# Side-chain replacements in a minibinder against a Bacillales 3D domain-containing protein

The surface covered by the binder was a patchwork of short helices, strands and loops, with hydrophobic side chains set among charged ones. It belonged to a 3D domain-containing protein from Bacillales, possibly represented here by a single domain.

Target sequence: MQSAGTDFNKPNCTKRGKMTSRSSVKAVGGHKRRSRTIRTMKVTATGYTAGVESTGKRPGHPLYGITYSGVKVKRAEVSTVAADTSVFPIGTLLYIPGYGYGIVADTGSAIKGKRIDLYFDTIGQVYREWGKKTVNIQVLKLGEGRLSQSEFNKLNRAVHAEKGIPQFYLES

The starting design was a helical minibinder of 76 residues: MSEEEFARRLVRALRELLRDVKAAGSEAEIRRVLRRLKEEYPEFREFGLEEFSKEYLIAFAEMSIERLEAMIARMQ

Predicted structure:
Amino acid sequence: MQSAGTDFNKPNCTKRGKMTSRSSVKAVGGHKRRSRTIRTMKVTATGYTAGVESTGKRPGHPLYGITYSGVKVKRAEVSTVAADTSVFPIGTLLYIPGYGYGIVADTGSAIKGKRIDLYFDTIGQVYREWGKKTVNIQVLKLGEGRLSQSEFNKLNRAVHAEKGIPQFYLES
Amino acid sequence: MSEEEFARRLVRALRELLRDVKAAGSEAEIRRVLRRLKEEYPEFREFGLEEFSKEYLIAFAEMSIERLEAMIARMQ
């Protein structure tokens, strides 16, 4: 597992123009800004693959392995995960004990409420390594509702190089 | 085949798998169930299901059915 707390360029070309991390974690005035307060939430976490059993798509389908946000599924330093975007907006960065860092890139018709779906490369990994668990995740940064492939790739390179989430990525 | 028709076909296969694995009383019976599944539904040949315990096969089928049925419901 990687450690947190290293520097990184912002993942989105567009400025977020957001609140400070002082006093309250709840935004007033309509902006969800990055927060210095880590929120812990209890969720049900399952696993999925790009395969037909999870997605109904065969290899060769134009959208095979493409998440709702448009990025390709990946198991890496920061993995793509699926969530209910009304609870965890696209781009939300999580720490998931036993799995690692995940960024919300995807949705699922069955993935609603306090439930997330963790990407794995193979079905064997899903069922031998993970199964179905209730875990306390850390919400490290709420997403702004979008995530590009370029931003995702840059975050992964930074996390790999720094062995943790860059501090500037977590700050406003 | 439409995306909905394909998803419904997969659900049928998984419901057969779930039912038959739950009823199986031996590993030999489970192997026969998996052989029949792969013969009728080539989509499942690559999954290495023979390596799974009975418990994991049940979990696999249940979670896959849940996902696919939710997808089918949204197509309507």

The binder's fourth helix ran across the target, from Y127 and R128 past E53 and the charged strand residues R115 and D117 to the loop at S109 and A110. Its first helix lay against target V52, while its third helix and the following loop met target I123.

All structures and binding outcomes here were predicted by computer, and none was measured. Each mutant was made from, and compared with, the best design so far, called the template.

## Mutant 1: position 68

Replacing L with A at position 68 brought a large predicted loss. Binder L68, in the fourth helix, had only grazed target V52, E53 and G56, yet the mutant could not be placed reliably on the target. Such light contact did not explain the size of the effect, though leucine may have supported the binder's own packing.

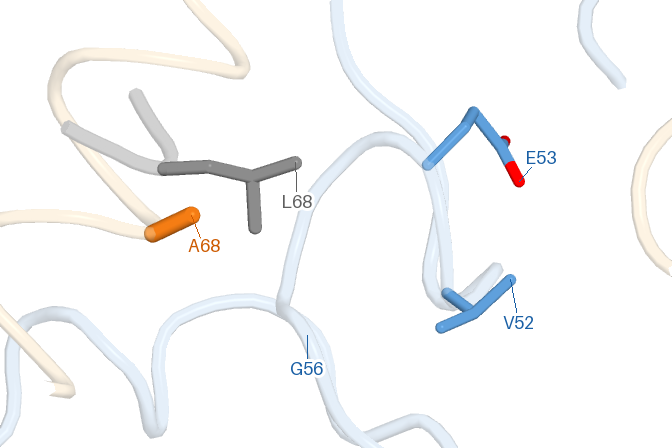
L to A at position 68 beside target V52, E53 and G56, with the old side chain gray, the new one orange and target residues blue, as in all close-ups. In every panel, a dashed line is a polar contact in that particular model; some don't hold up in repeat predictions, and the text doesn't count them.

## Mutant 2: position 10

The change from L to H at position 10 also gave a large predicted loss. Binder L10, in the first helix, had rested against target V52, and with histidine no dependable complex emerged. A polar ring was probably a poor partner for the hydrocarbon side chain of valine.

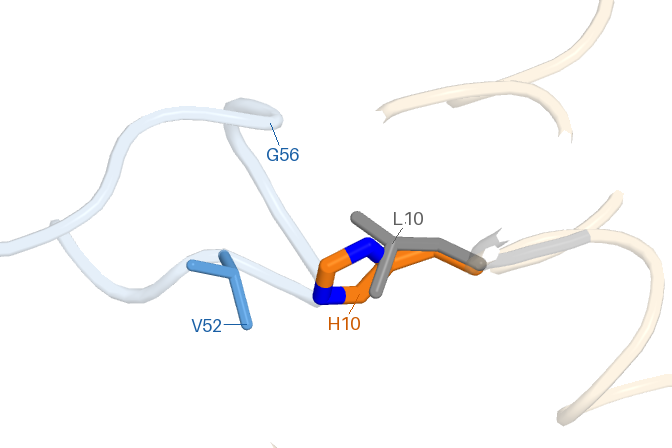
L to H at position 10, overlaid on the template's pose, with target V52 and G56.

## Mutant 3: position 66

A predicted loss followed the replacement of E with A at position 66. This fourth-helix glutamate had packed against target A110 and formed a salt bridge with target R115. Alanine could offer no negative charge to the arginine, which may be why the binder's placement became uncertain.

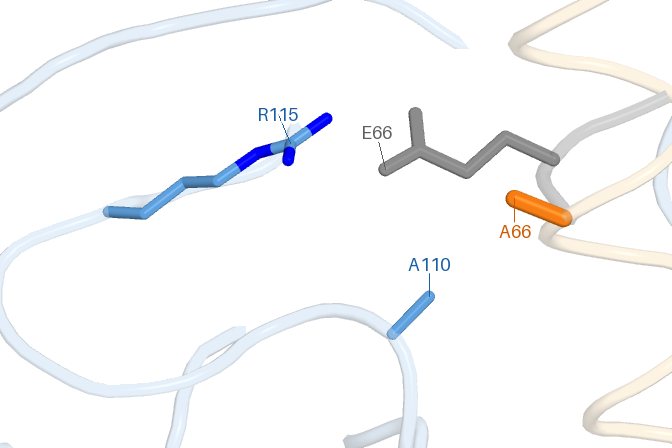
E to A at position 66, with target A110 and R115.

## Mutant 4: positions 52, 63 and 74

Together, F to Y at position 52, M to L at position 63 and R to A at position 74 produced a predicted loss. In the template, the binder's loop residue F52 lay against target I123, G124 and Y127. On the fourth helix, M63 met target T46 and Y127, while R74 touched target S109 near the like-charged K112.

The mutant had no reliable binding orientation. An added hydroxyl or a branched leucine might have disturbed the packing, but no single replacement could be blamed.

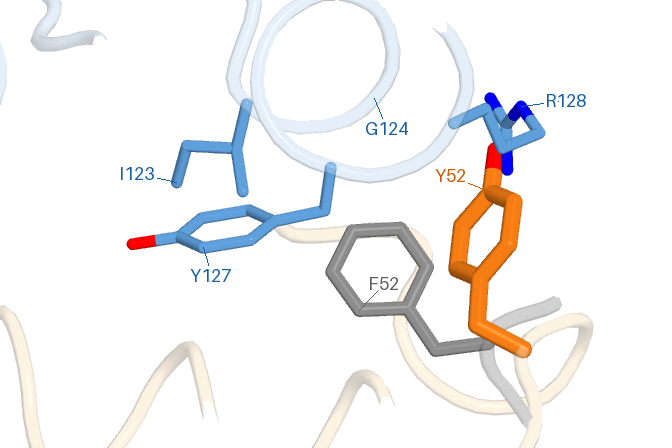
F to Y at position 52, overlaid on the template's pose, with target I123, G124, Y127 and R128.

## Mutant 5: position 64

With S changed to R at position 64, the result was a predicted loss. The small fourth-helix serine had sat against target E53 and hydrogen-bonded to its backbone. Arginine might seem a natural partner for glutamate, but no convincing complex was obtained, suggesting that this close approach left too little room for it.

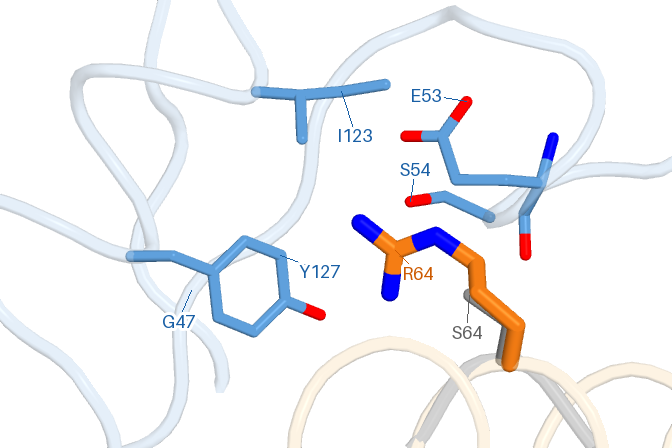
S to R at position 64, overlaid on the template's pose, with target G47, E53, S54, I123 and Y127.

## Mutant 6: position 47

Replacing F with N at position 47 left predicted binding essentially unchanged, and the template was retained. Binder F47, in the third helix, had packed against target E53 and I123, whereas asparagine made no consistent contact.

Elsewhere, binder Y56 lost touch with target R128, and binder M63 with target Y127. However, binder R74 gained a hydrogen bond to target S109, and binder R67 no longer lay close to the like-charged R115 of the target. These shifts may have offset one another.

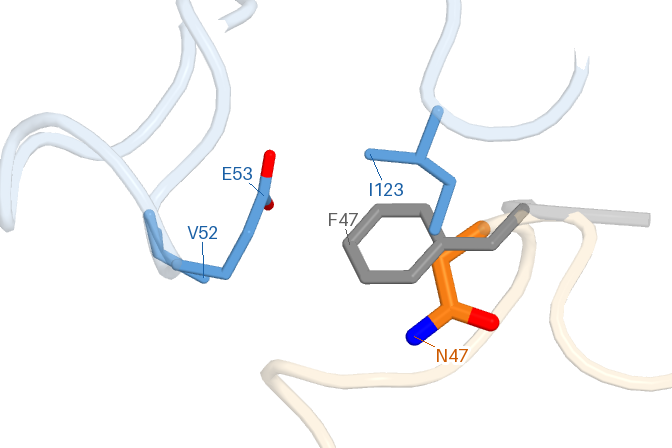
F to N at position 47, with target V52, E53 and I123.

## Mutant 7: position 68

The replacement of L with S at position 68 led to a predicted loss, though a smaller one than with alanine. Leucine's faint contacts with target V52, E53 and G56 again gave way to an uncertain complex. Both small residues fell short, consistent with a need for hydrophobic bulk at this position.

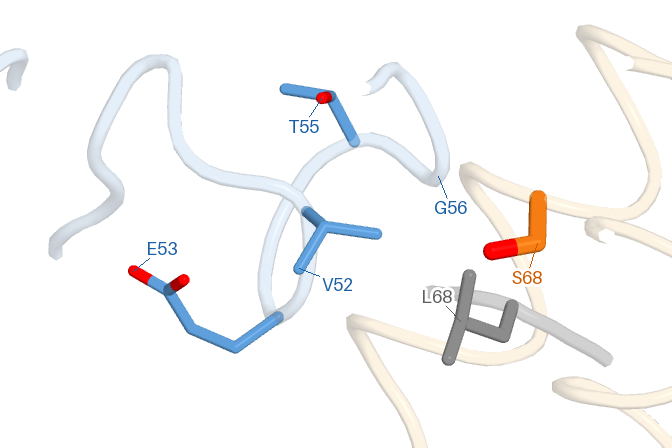
L to S at position 68, with target V52, E53, T55 and G56.

## Mutant 8: position 7

Changing A to R at position 7 yielded a predicted gain, and this mutant became the template. The first-helix alanine had made no steady contact, while the longer arginine just reached target T55 and G56. Its polar tip suited an exposed loop edge, although such light contact only partly explained the gain.

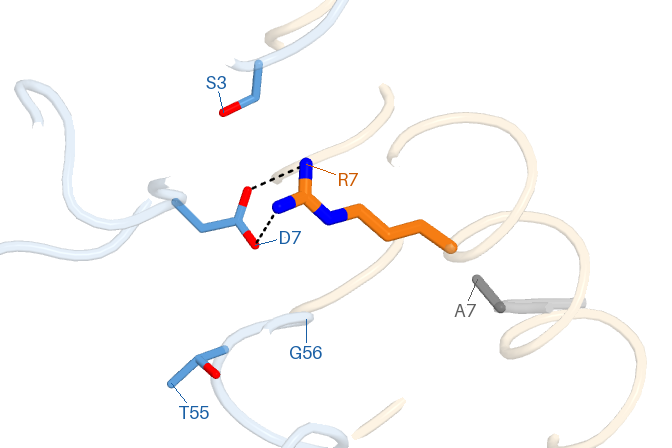
A to R at position 7, with target S3, D7, T55 and G56.

## Mutant 9: position 56

A large predicted gain came from Y to Q at position 56, which was carried forward with R7. Near the start of the fourth helix, glutamine packed against target Y127 and R128, just as tyrosine had. The visible difference lay next door, where binder F52 now reached target R128 too. The slimmer, flexible side chain may have let this region settle more closely.

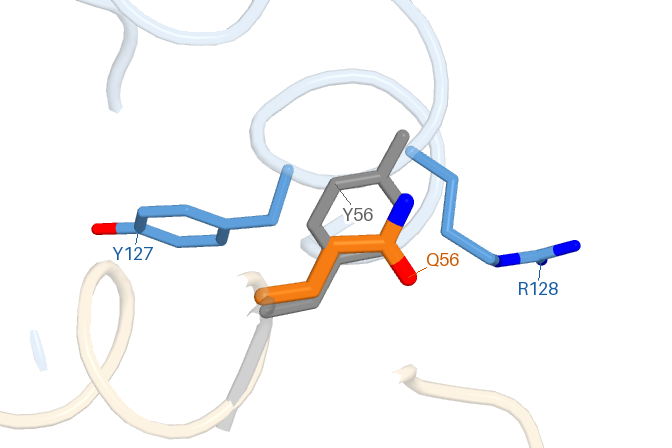
Y to Q at position 56, with target Y127 and R128.

## Mutant 10: positions 6, 51 and 59

The combination of F to Y at position 6, E to D at position 51 and A to L at position 59 gave a predicted gain, and all three entered the template. In the first helix, Y6 kept phenylalanine's contacts with target V52 and R58. The shorter loop residue D51 gave up glutamate's salt bridge to target R128 and only brushed it. In the fourth helix, L59 extended alanine's contact with target Y127 to G131 and K132.

Binder R7 also settled against target G56, hydrogen-bonded to its backbone and no longer lay near the positive K57 of the target. Leucine's wider packing was a plausible contributor, but the three replacements were not tested separately.

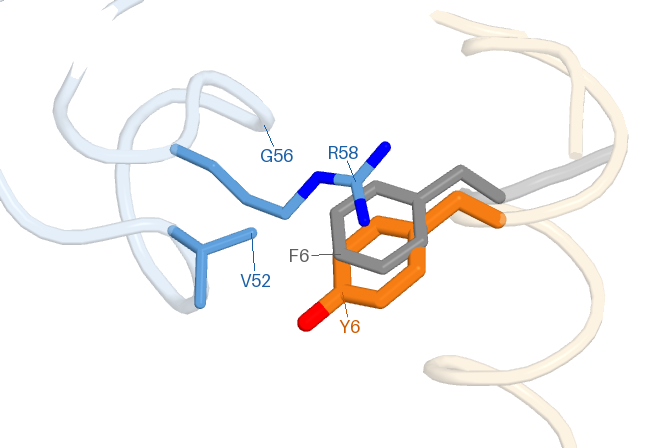
F to Y at position 6, with target V52, G56 and R58.

## Mutant 11: positions 10, 47 and 67

Replacing L with A at position 10, F with M at position 47 and R with M at position 67 caused a large predicted loss. A10 no longer reached target V52. M47 kept target E53 and I123 but also lost V52.

Binder R67, in the fourth helix, had formed a salt bridge with target D117 and hydrogen bonds to Y127 and the G47 backbone, while packing against Y48 and S54. Uncharged methionine touched only target I111. Losing this polar network probably outweighed any relief from repulsion by target R115, though the lost V52 contacts could also have mattered.

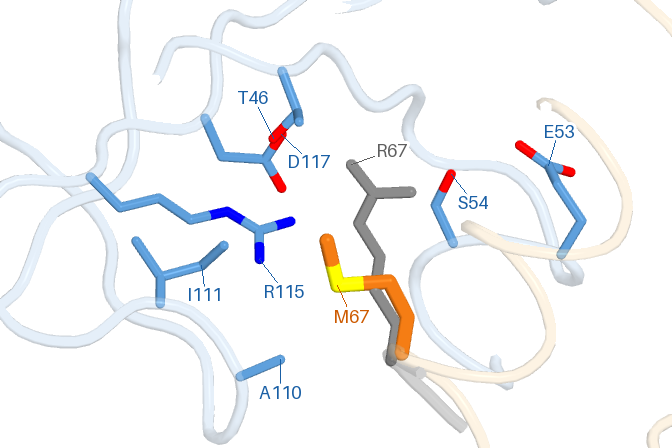
R to M at position 67, with target T46, E53, S54, A110, I111, R115 and D117.

## Mutant 12: position 59

For L to P at position 59, the predicted loss was large. Proline still touched target Y127 but lost G131 and K132, and binder R67 slipped off target Y48. Proline lacks a backbone amide hydrogen, so it may have distorted the fourth helix as well as covering less surface.

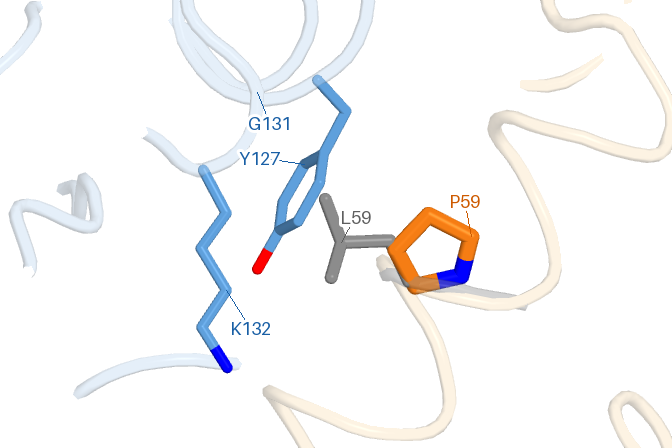
L to P at position 59, with target Y127, G131 and K132.

## Mutant 13: positions 3, 67 and 74

A large predicted loss accompanied E to L at position 3, R to I at position 67 and R to K at position 74. Binder E3, in the first helix, had hydrogen-bonded to target H61, which leucine's side chain could not do. Isoleucine likewise could not sustain the polar network around target D117, while lysine preserved the positive charge that had lain near target K112.

No trustworthy complex was found. As in mutant 11, removal of R67 was a likely cause but was not isolated.

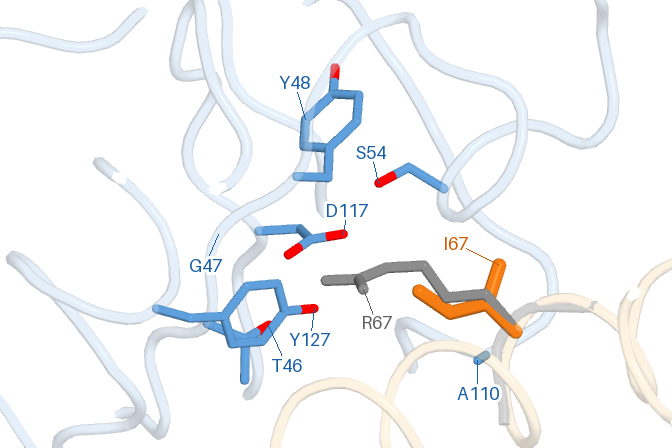
R to I at position 67, overlaid on the template's pose, with target T46, G47, Y48, S54, A110, D117 and Y127.

## Mutant 14: positions 47, 60 and 68

The mutant with F to M at position 47, F to E at position 60 and L to I at position 68 showed a large predicted loss. Binder F47 had covered target V52, E53 and I123, and L68 had lightly touched the V52 region. Binder F60, in the fourth helix, had packed against target E53, I123 and Y127.

The mutant could not be positioned with confidence. Glutamate at position 60 would have put a negative charge on a hydrophobic patch beside another glutamate, a plausible cause, although the other replacements may have contributed.

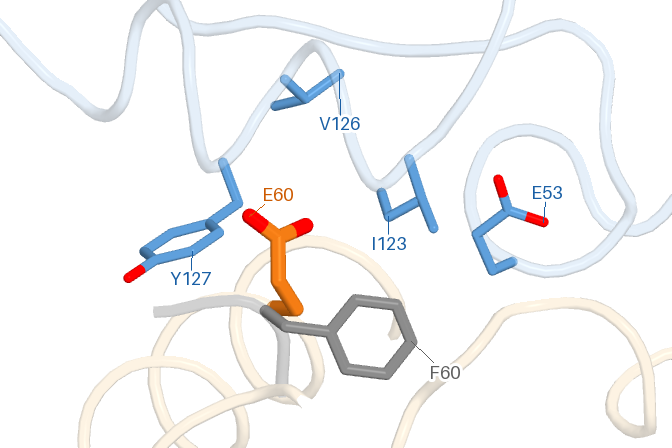
F to E at position 60, with target E53, I123, V126 and Y127.

## Mutant 15: position 70

Changing A to H at position 70 made no appreciable difference to predicted binding, so the template stood. Late in the fourth helix, histidine kept alanine's packing against target S109 and A110 and added a hydrogen bond to the S109 backbone. Binder R67 meanwhile lost its hydrogen bond to target Y127, perhaps cancelling the benefit.

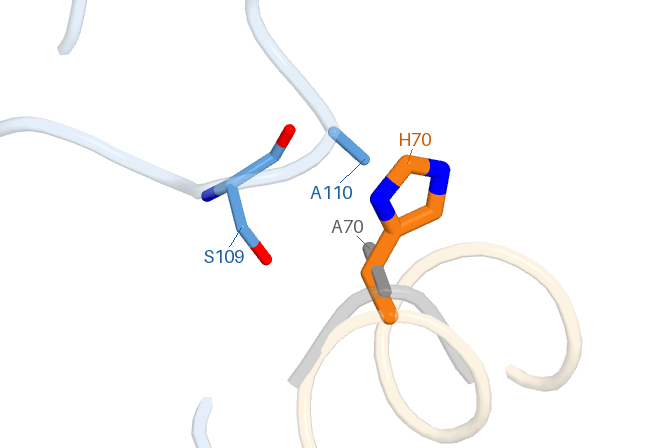
A to H at position 70, with target S109 and A110.

## The final design

Mutant 10 was the best overall, with a confidently modelled interface and a large predicted gain over the start. It carried Y6, R7, D51, Q56 and L59.

Final sequence: MSEEEYRRRLVRALRELLRDVKAAGSEAEIRRVLRRLKEEYPEFREFGLEDFSKEQLILFAEMSIERLEAMIARMQ

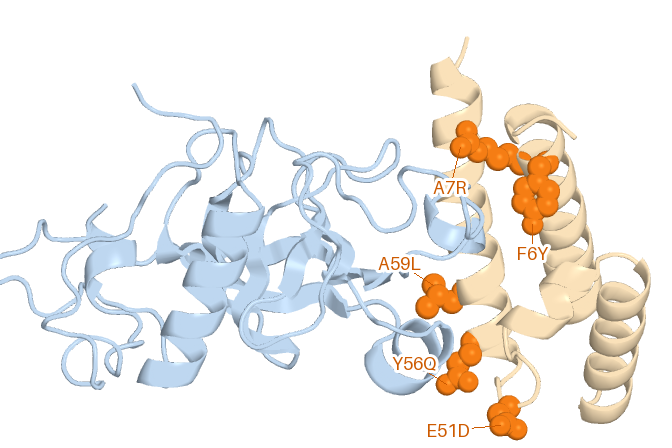
The final complex, with the target pale blue, the binder pale orange and side chains that differ from the start shown as orange spheres.

## What the target wanted from a binder

The predictions favored hydrophobic cover for target V52, I123 and Y127, supplied by binder L10, F52, L59, F60 and M63. Leucine was also preferred at position 68, despite its faint contact. Around this core, they favored glutamine over tyrosine at position 56, arginine over alanine at position 7, and a small serine at position 64 against target E53.

The target's R115 and D117 were best matched by binder E66 and R67, although the evidence for R67 came only from combined replacements. Positions 47 and 70 were more tolerant, accepting asparagine and histidine respectively.

The predictions argued against histidine at position 10, proline at position 59, arginine at position 64, loss of the acid at position 66 and small residues at position 68. Less certainly, they also disfavored a negative charge at position 60 and a nonpolar side chain at position 67.